# Fitting a minibinder to RNA-binding protein S4

Start with a methionine. Its flexible, oily side chain sits on a helix of our target, RNA-binding protein S4 from Actinomycetes, in a site it shares with small alanines, a histidine and two arginines.

Here is the target: MARLDSWLWAVRMYKTRSMATAAVRGGHVRVDDKLAKASQHVVTGQKVRLRKEQDEKLLEVVDPTLEKRVGAPLAQAAYIDRTPEKPPPINEMTGRVAVRDRGTGRPTKRDRRAIEKLRGRD

And here is our starting minibinder, 69 residues long: MTIEELVNDEELFVYAMEQLGENPERQREAYREMESPAEREQFIRDNLILAMEYEGINISPDEFLRSLQ

Computed backbone of the complex, before any changes:
């Protein structure tokens, strides 16, 4: 049984092992609806929910033994993608969903504020 | 602000992550789990990249931090 962070890296959900560890410690990963612990190991049949890019993925563990990064075909064989309904792109739908989840601020507004500062707001 | 400043200032790190919509209590707990400055720097860089990707912010972490006051 691999550690959750090693497994997530092994199946190519994160680019580096350290990023996978950061995602778990930072609260971006749930296993069977519970926030994952850094020391947690994966077991066949577990449902791993994670943030990836601008989306969420739900993976069912098939091969819990992968501890090092493998090629894409082997990685995809180690899980089943159970993400049943992808929300629309963040600019269209997540403005509503993310607003509710992010301290009532809309993601578009947060992105806009960060971008405005970048553009050399006087 | 800079990555180096975040390595040396827990409250500055938490502030930066809050601007990305991250939970401050969770981020503070994770920050405190790092045992060395090098480990902390790696965590900060990776955590920023992940949070910025989720928000759809397509600039570097260094550029993002420079934009904050």
């Amino acid at each position: 049984m691999a550690r959750l962070d090693s497994w997530l890296w092994a199946v190519r959900m994160y680019k580096t092992r350290s990023m996978a560890t950061a995602a778990v410690r930072g609260g971006h990963v749930r296993v069977d609806d519970k926030l994952a612990k850094a020391s947690q190991h994966v077991v066949t049949g577990q449902k791993v929910r994670l943030r990836k890019e601008q989306d969420e993925k739900l993976l069912e563990v098939v091969d819990p033994t992968l501890e090092k990064r493998v090629g894409a075909p082997l990685a995809q064989a180690a899980y089943i993608d159970r993400t049943p309904e992808k929300p629309p792109p963040i600019n269209e739908m997540t403005g509503r969903v993310a607003v509710r989840d992010r301290g009532t601020g809309r993601p578009t507004k947060r992105d806009r504020r960060a971008i405005e500062k970048l553009r050399g707001r006087d | 602000m800079t990555i180096e400043e975040l390595v040396n200032d827990e409250e500055l790190f938490v502030y930066a992550m809050e601007q990305l919509g991250e939970n401050p209590e969770r981020q503070r707990e994770a920050y405190r789990e790092m045992e060395s400055p090098a480990e902390r720097e790696q965590f900060i860089r990776d955590n920023l990249i992940l949070a910025m990707e989720y928000e759809g912010i397509n600039i570097s972490p260094d550029e993002f931090l420079r934009s904050l006051q």

The binder's fourth helix lies against the target's Met19, Ala22 and Ala23, while its third helix meets the target's Arg25 and Gly26. Every structure and every change in binding here is computed, with nothing measured. Each step mutates the best design so far, which we call the parent, and only an improvement replaces it.

## 1. Q19Y

Think of Q19Y as a predicted downgrade to binding. Gln19, on binder helix 2, has no steady partner. Tyrosine reaches the target's Ala114, outside the main site, and the binder shifts, bringing its Leu50 against the target's His28. Added contacts, then, need not mean a better fit overall.

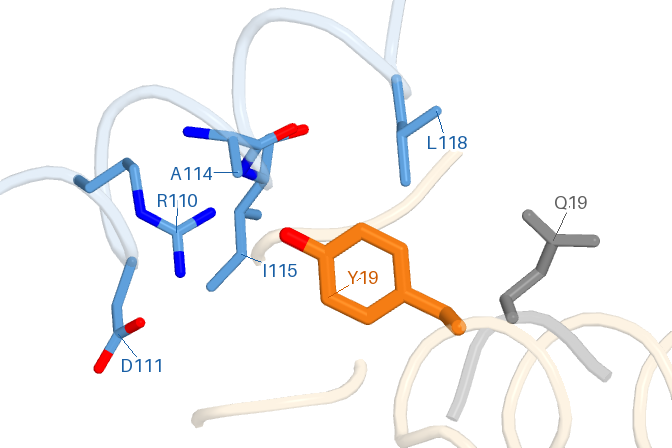
Q19Y near the target's Ala114 and Leu118, with the old side chain gray, the new one orange and target residues blue. These views use one predicted model apiece and draw its polar contacts as dashes; a bond that most other predictions lack is treated as absent in the text.

## 2. Y54A

The Y54A substitution reduces predicted affinity. On binder helix 4, Tyr54 rests against the target's Arg51 and Gln54, whereas alanine only grazes the target's Glu53 and Gln54. The binder moves and gains a hydrogen bond elsewhere, but that apparently cannot replace the ring's broad surface.

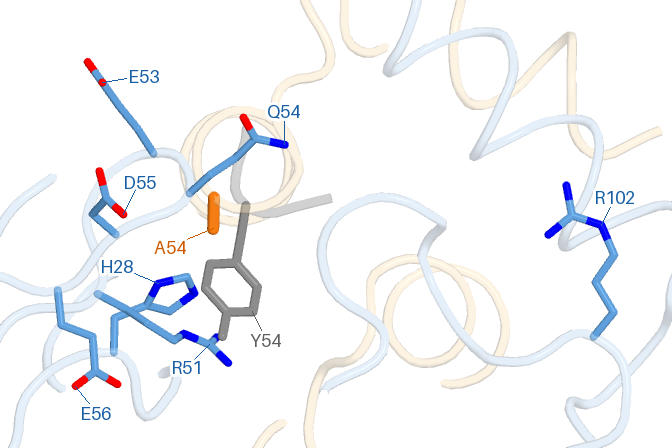
Y54A beside the target's Arg51, Glu53 and Gln54.

## 3. E53M+E55M

The E53M+E55M variant is expected to bind far less strongly. In the parent's helix 4, Glu53 brushes the target's Gln54, and Glu55 forms a salt bridge with the target's Arg102. With two methionines, the binder cannot be placed reliably, and we cannot blame either mutation alone.

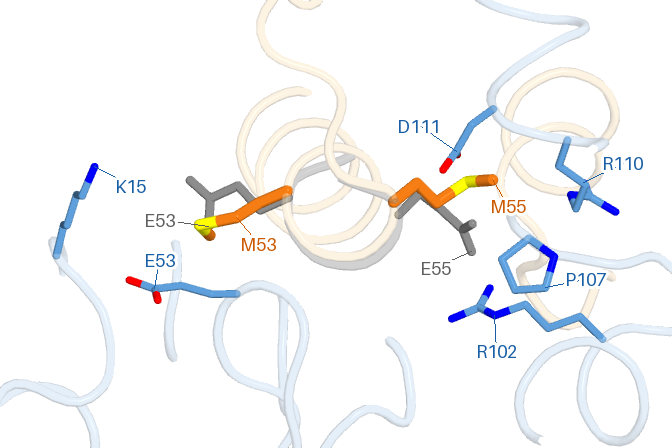
E53M+E55M laid onto the parent's pose, near the target's Lys15, Glu53 and Arg102.

## 4. E22Y+E33N

For E22Y+E33N, the computed call on binding is neutral, so the parent stays. In a binder loop, Glu22 pairs with the target's Arg51 and hydrogen-bonds to its His28; tyrosine hydrogen-bonds to both. On helix 3, Asn33 gives up the salt bridge to the target's Arg25. New contacts appear elsewhere, so gains and losses may cancel.

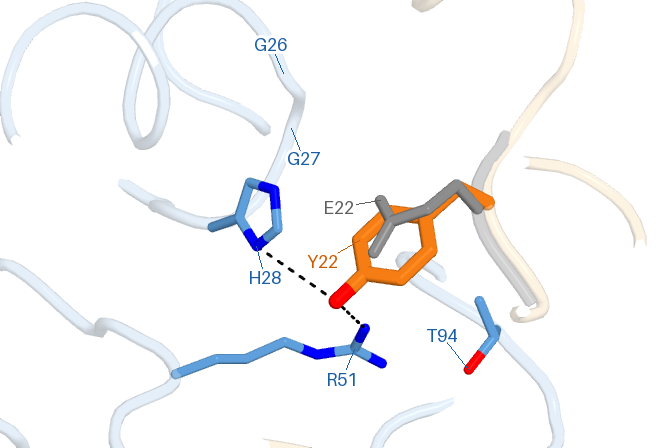
E22Y by the target's His28 and Arg51, with the parent laid onto the new pose.

## 5. E33D

E33D, applied to this binder, yields a looser predicted complex. Aspartate keeps the charge but is one carbon shorter, and the bridge to the target's Arg25 disappears. The binder shifts, and its Glu22 leaves the target's His28. Reach seems to matter as well as charge.

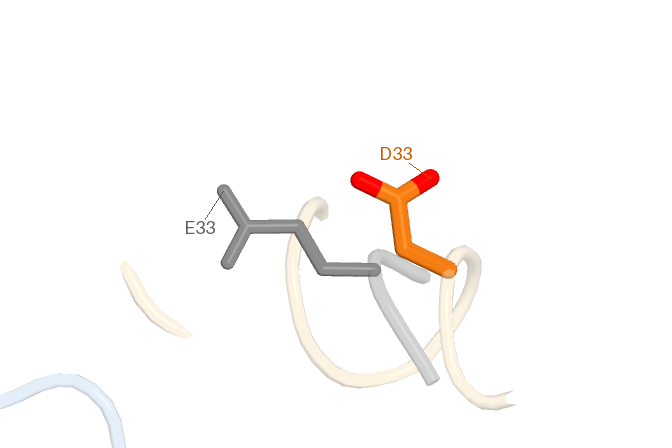
E33D with the parent laid onto the new pose and no target residue close enough to draw.

## 6. R26H+E63Y

Think of R26H+E63Y as a large downgrade to modelled binding. Arg26, on binder helix 3, lies across the target's Gly26 and Gly27, while Glu63 on helix 5 has no lasting contact. The variant finds no convincing placement. Histidine may be too short for that loop, but the two effects cannot be separated.

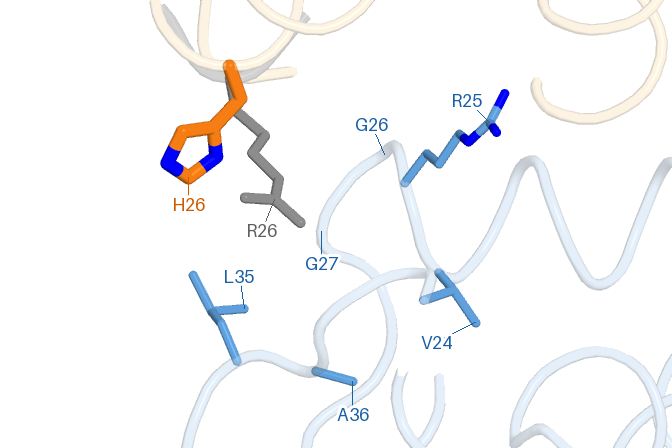
R26H laid onto the parent's pose, near the target's Gly26, Gly27 and Ala36.

## 7. S67M

The S67M substitution lowers computed affinity. Ser67, on binder helix 5, makes no consistent contact; methionine settles against the target's Lys117 and Leu118. The binder repositions, and its Phe64 also meets that leucine. As in step 1, extra packing outside the main site accompanies a poorer result.

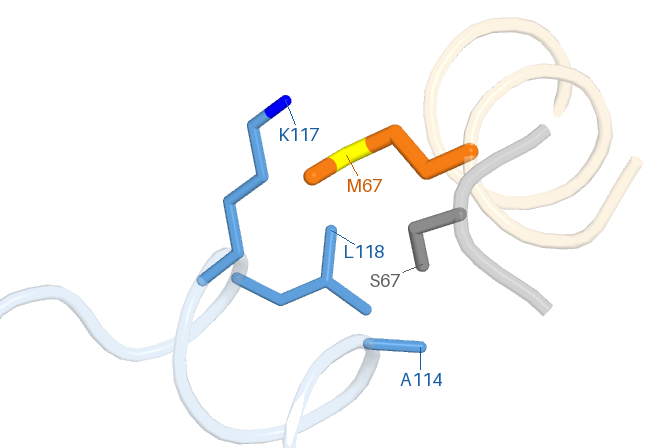
S67M with the target's Ala114, Lys117 and Leu118.

## 8. S67A

The S67A variant is predicted to bind much less strongly. Alanine merely removes a hydroxyl from a binder residue with no steady partner, yet the complex loses any dependable arrangement. The contacts do not explain this.

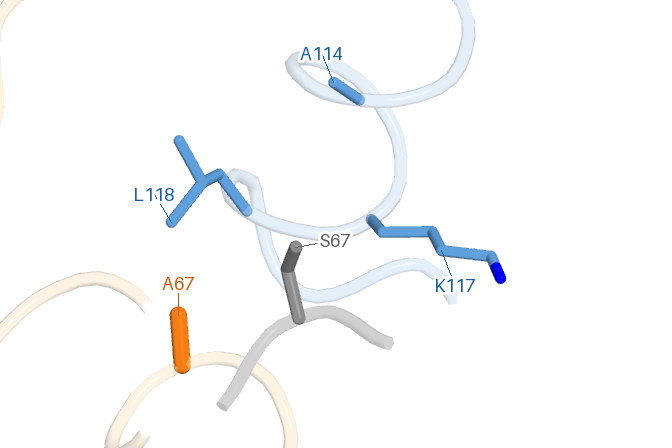
S67A laid onto the parent's pose, near the target's Ala114, Lys117 and Leu118.

## 9. E53H

For E53H, the computed verdict on binding is strongly unfavorable. The binder's Glu53 only skims the target's Gln54, and histidine likewise skims the target's Glu53 and Gln54. The binder moves, and its Glu22 no longer leans on the target's His28. These small changes hardly account for so large a drop.

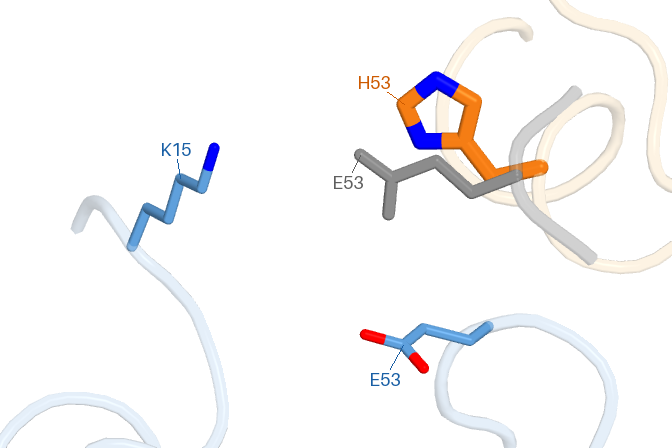
The binder's E53H near the target's Lys15 and Glu53.

## 10. E55R

E55R yields a tighter predicted binder and becomes the new parent. Reversing this charge on helix 4 breaks the salt bridge to the target's Arg102, and arginine finds no steady partner. The binder resettles, its Asn47 taking over from its Glu22 in hydrogen-bonding to the target's His28. The benefit may therefore be indirect, coming from the new position.

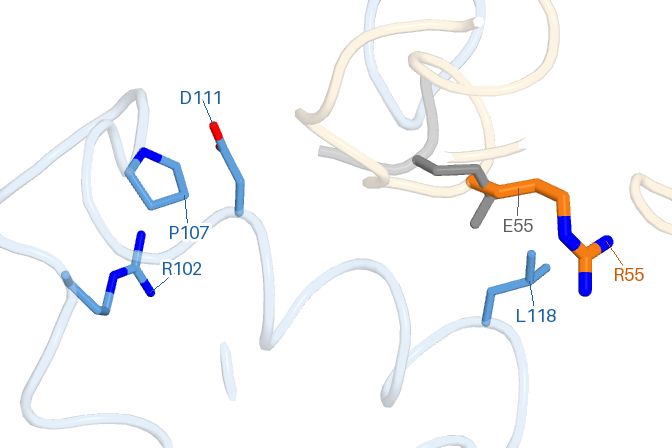
E55R near the target's Arg102, Pro107 and Asp111.

## 11. E22R

Think of E22R as a steep downgrade to predicted binding. The binder's Glu22 still bridges to the target's Arg51, and with arginine there, no reliable docking emerges. Repulsion is a plausible cause, and it fits with uncharged tyrosine being tolerated in the pair from step 4.

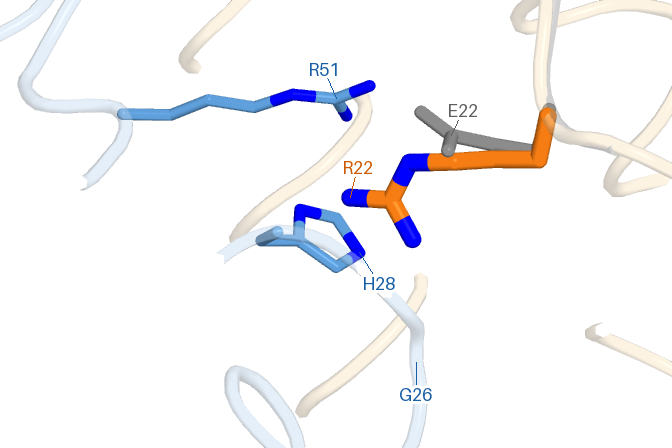
E22R laid onto the parent's pose, near the target's His28 and Arg51.

## 12. Q27V

The Q27V substitution sharply reduces modelled affinity. Gln27, on binder helix 3, hydrogen-bonds to the backbone of the target's Gly26. Valine, short and nonpolar, cannot. The binder shifts, also losing hydrogen bonds to the target's Val24 and His28, which suggests that glutamine helps hold it in register.

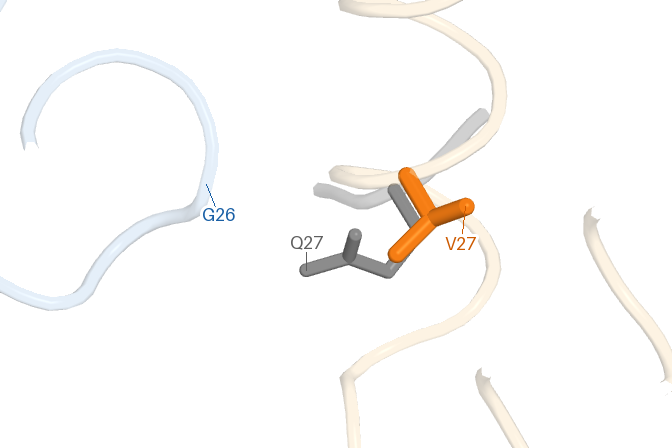
Q27V beside the target's Gly26.

## 13. E33V+D46R

We expect the E33V+D46R variant to bind far more weakly. Valine on binder helix 3 loses the bridge to the target's Arg25, as does the binder's Glu39. On helix 4, Arg46 lies against the target's Ser18, Met19 and Ala22 but lacks aspartate's hydrogen bond to that serine. Either mutation, or both, could be responsible.

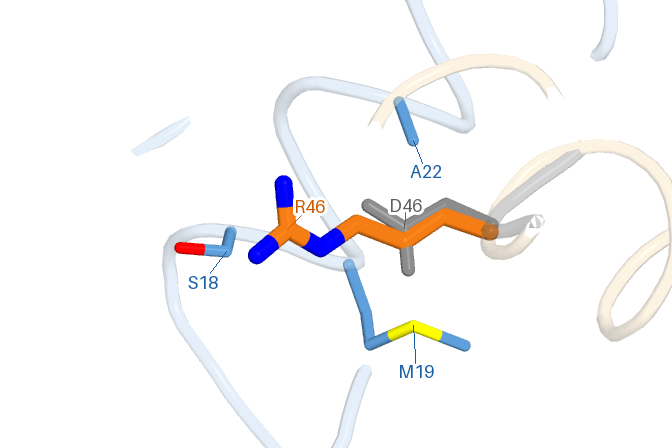
D46R by the target's Ser18, Met19 and Ala22, with the parent laid onto the new pose.

## 14. R26K+E53Q

For R26K+E53Q, the computed call on binding is favorable, and both join E55R in the parent. The binder's Arg26 hydrogen-bonds to the target backbone at Val24, Arg25 and Ala36. In a shifted complex, lysine keeps only the last bond, stays against the target's Gly27 and adds its Leu35. The binder's Gln53 sheds a charge while its contacts remain faint. Neither mutation can claim the gain alone.

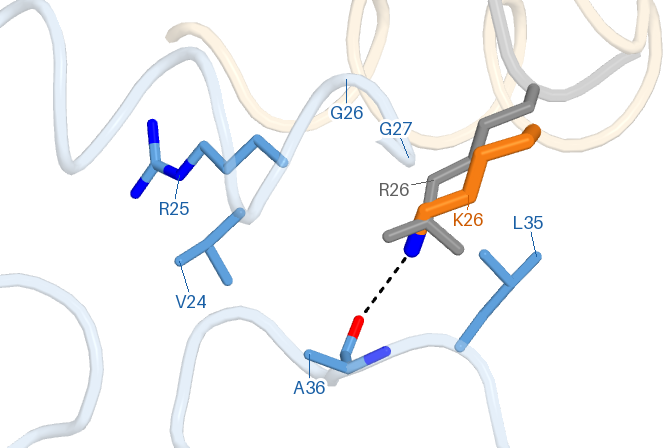
R26K among the target's Gly27, Leu35 and Ala36.

## 15. L50F

L50F, applied to this parent, yields a much looser predicted binder. Leu50, on binder helix 4, nestles among the target's Tyr14, Met19, Ala22, Ala23 and His28. With phenylalanine, the binder's position becomes uncertain. The rigid ring is probably too bulky for this patch.

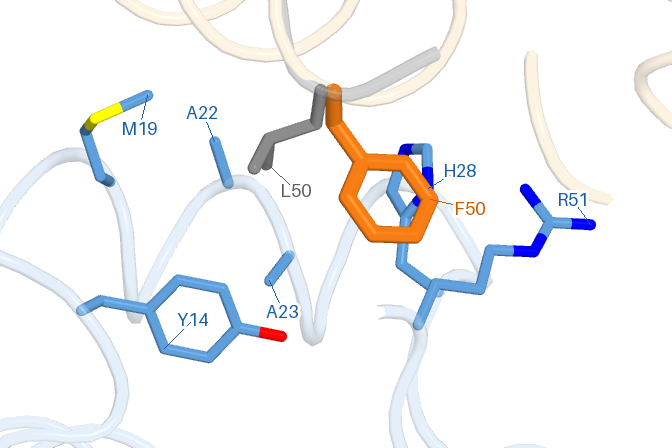
L50F laid onto the parent's pose, among the target's Tyr14, Met19, Ala22, Ala23 and His28.

## 16. E39V

Think of E39V as neutral for predicted binding, so we keep the parent. Glu39, on binder helix 4, forms a salt bridge with the target's Arg25, which valine gives up as the binder shifts. That bridge seems dispensable, perhaps because the binder's Glu33 serves the same arginine.

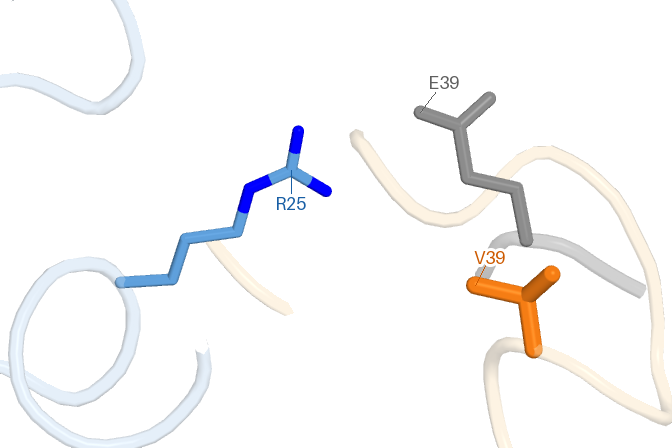
E39V near the target's Arg25.

## 17. L50I

The L50I substitution enhances predicted affinity, and we carry it forward. Isoleucine keeps leucine's contacts with the target's Met19, Ala22, Ala23 and His28 but drops its Tyr14. The binder's Gln53 now rests against the target's Glu53. The same volume, branched nearer the backbone, may simply seat the helix better.

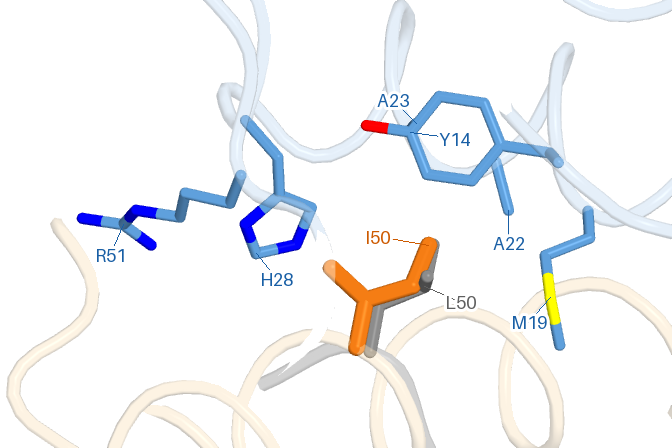
L50I among the target's Tyr14, Met19, Ala22, Ala23 and His28.

## What this target wants

The best design carries R26K+L50I+E53Q+E55R. It is predicted to bind far better than the start, with a confidently modelled interface.

Here is its sequence: MTIEELVNDEELFVYAMEQLGENPEKQREAYREMESPAEREQFIRDNLIIAMQYRGINISPDEFLRSLQ

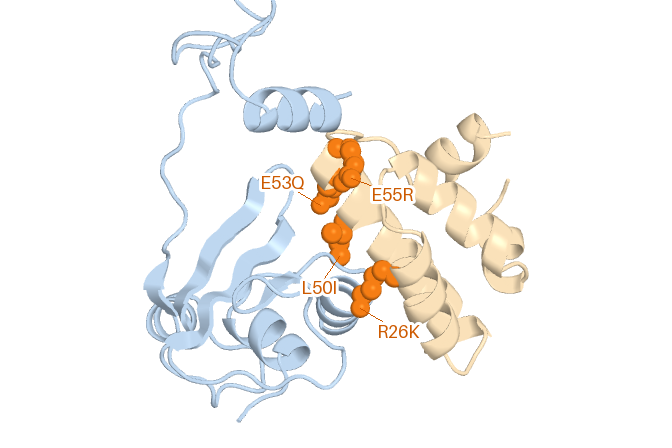
The final complex, with the target pale blue, the binder pale orange and side chains that differ from the start as orange spheres.

The predictions favor a medium-sized, branched hydrophobic residue at binder position 50, facing the target's Met19 and neighboring alanines: isoleucine first, then leucine. Along the same helix, they favor a broad tyrosine at 54 against the target's Arg51 and Gln54. The best design also uses Asp46 and Asn47 to hydrogen-bond to the target's Ser18 and His28, though neither is tested alone.

Around that core, they favor the binder's Gln27 for the target's Gly26 backbone, and glutamates at binder positions 22 and 33 for the target's Arg51 and Arg25, although tyrosine and asparagine together do about as well. The binder's Lys26 and Gln53 are supported only as a pair. Its Arg55 is preferred to glutamate, despite ending up near the like charge of the target's Arg51.

On the binder, the predictions argue against phenylalanine at 50, arginine at 22, histidine at 53, replacing Ser67, and single mutations that shorten 27, 33 or 54. They also give no reward for extra packing around the target's Ala114 and Leu118, away from the main site.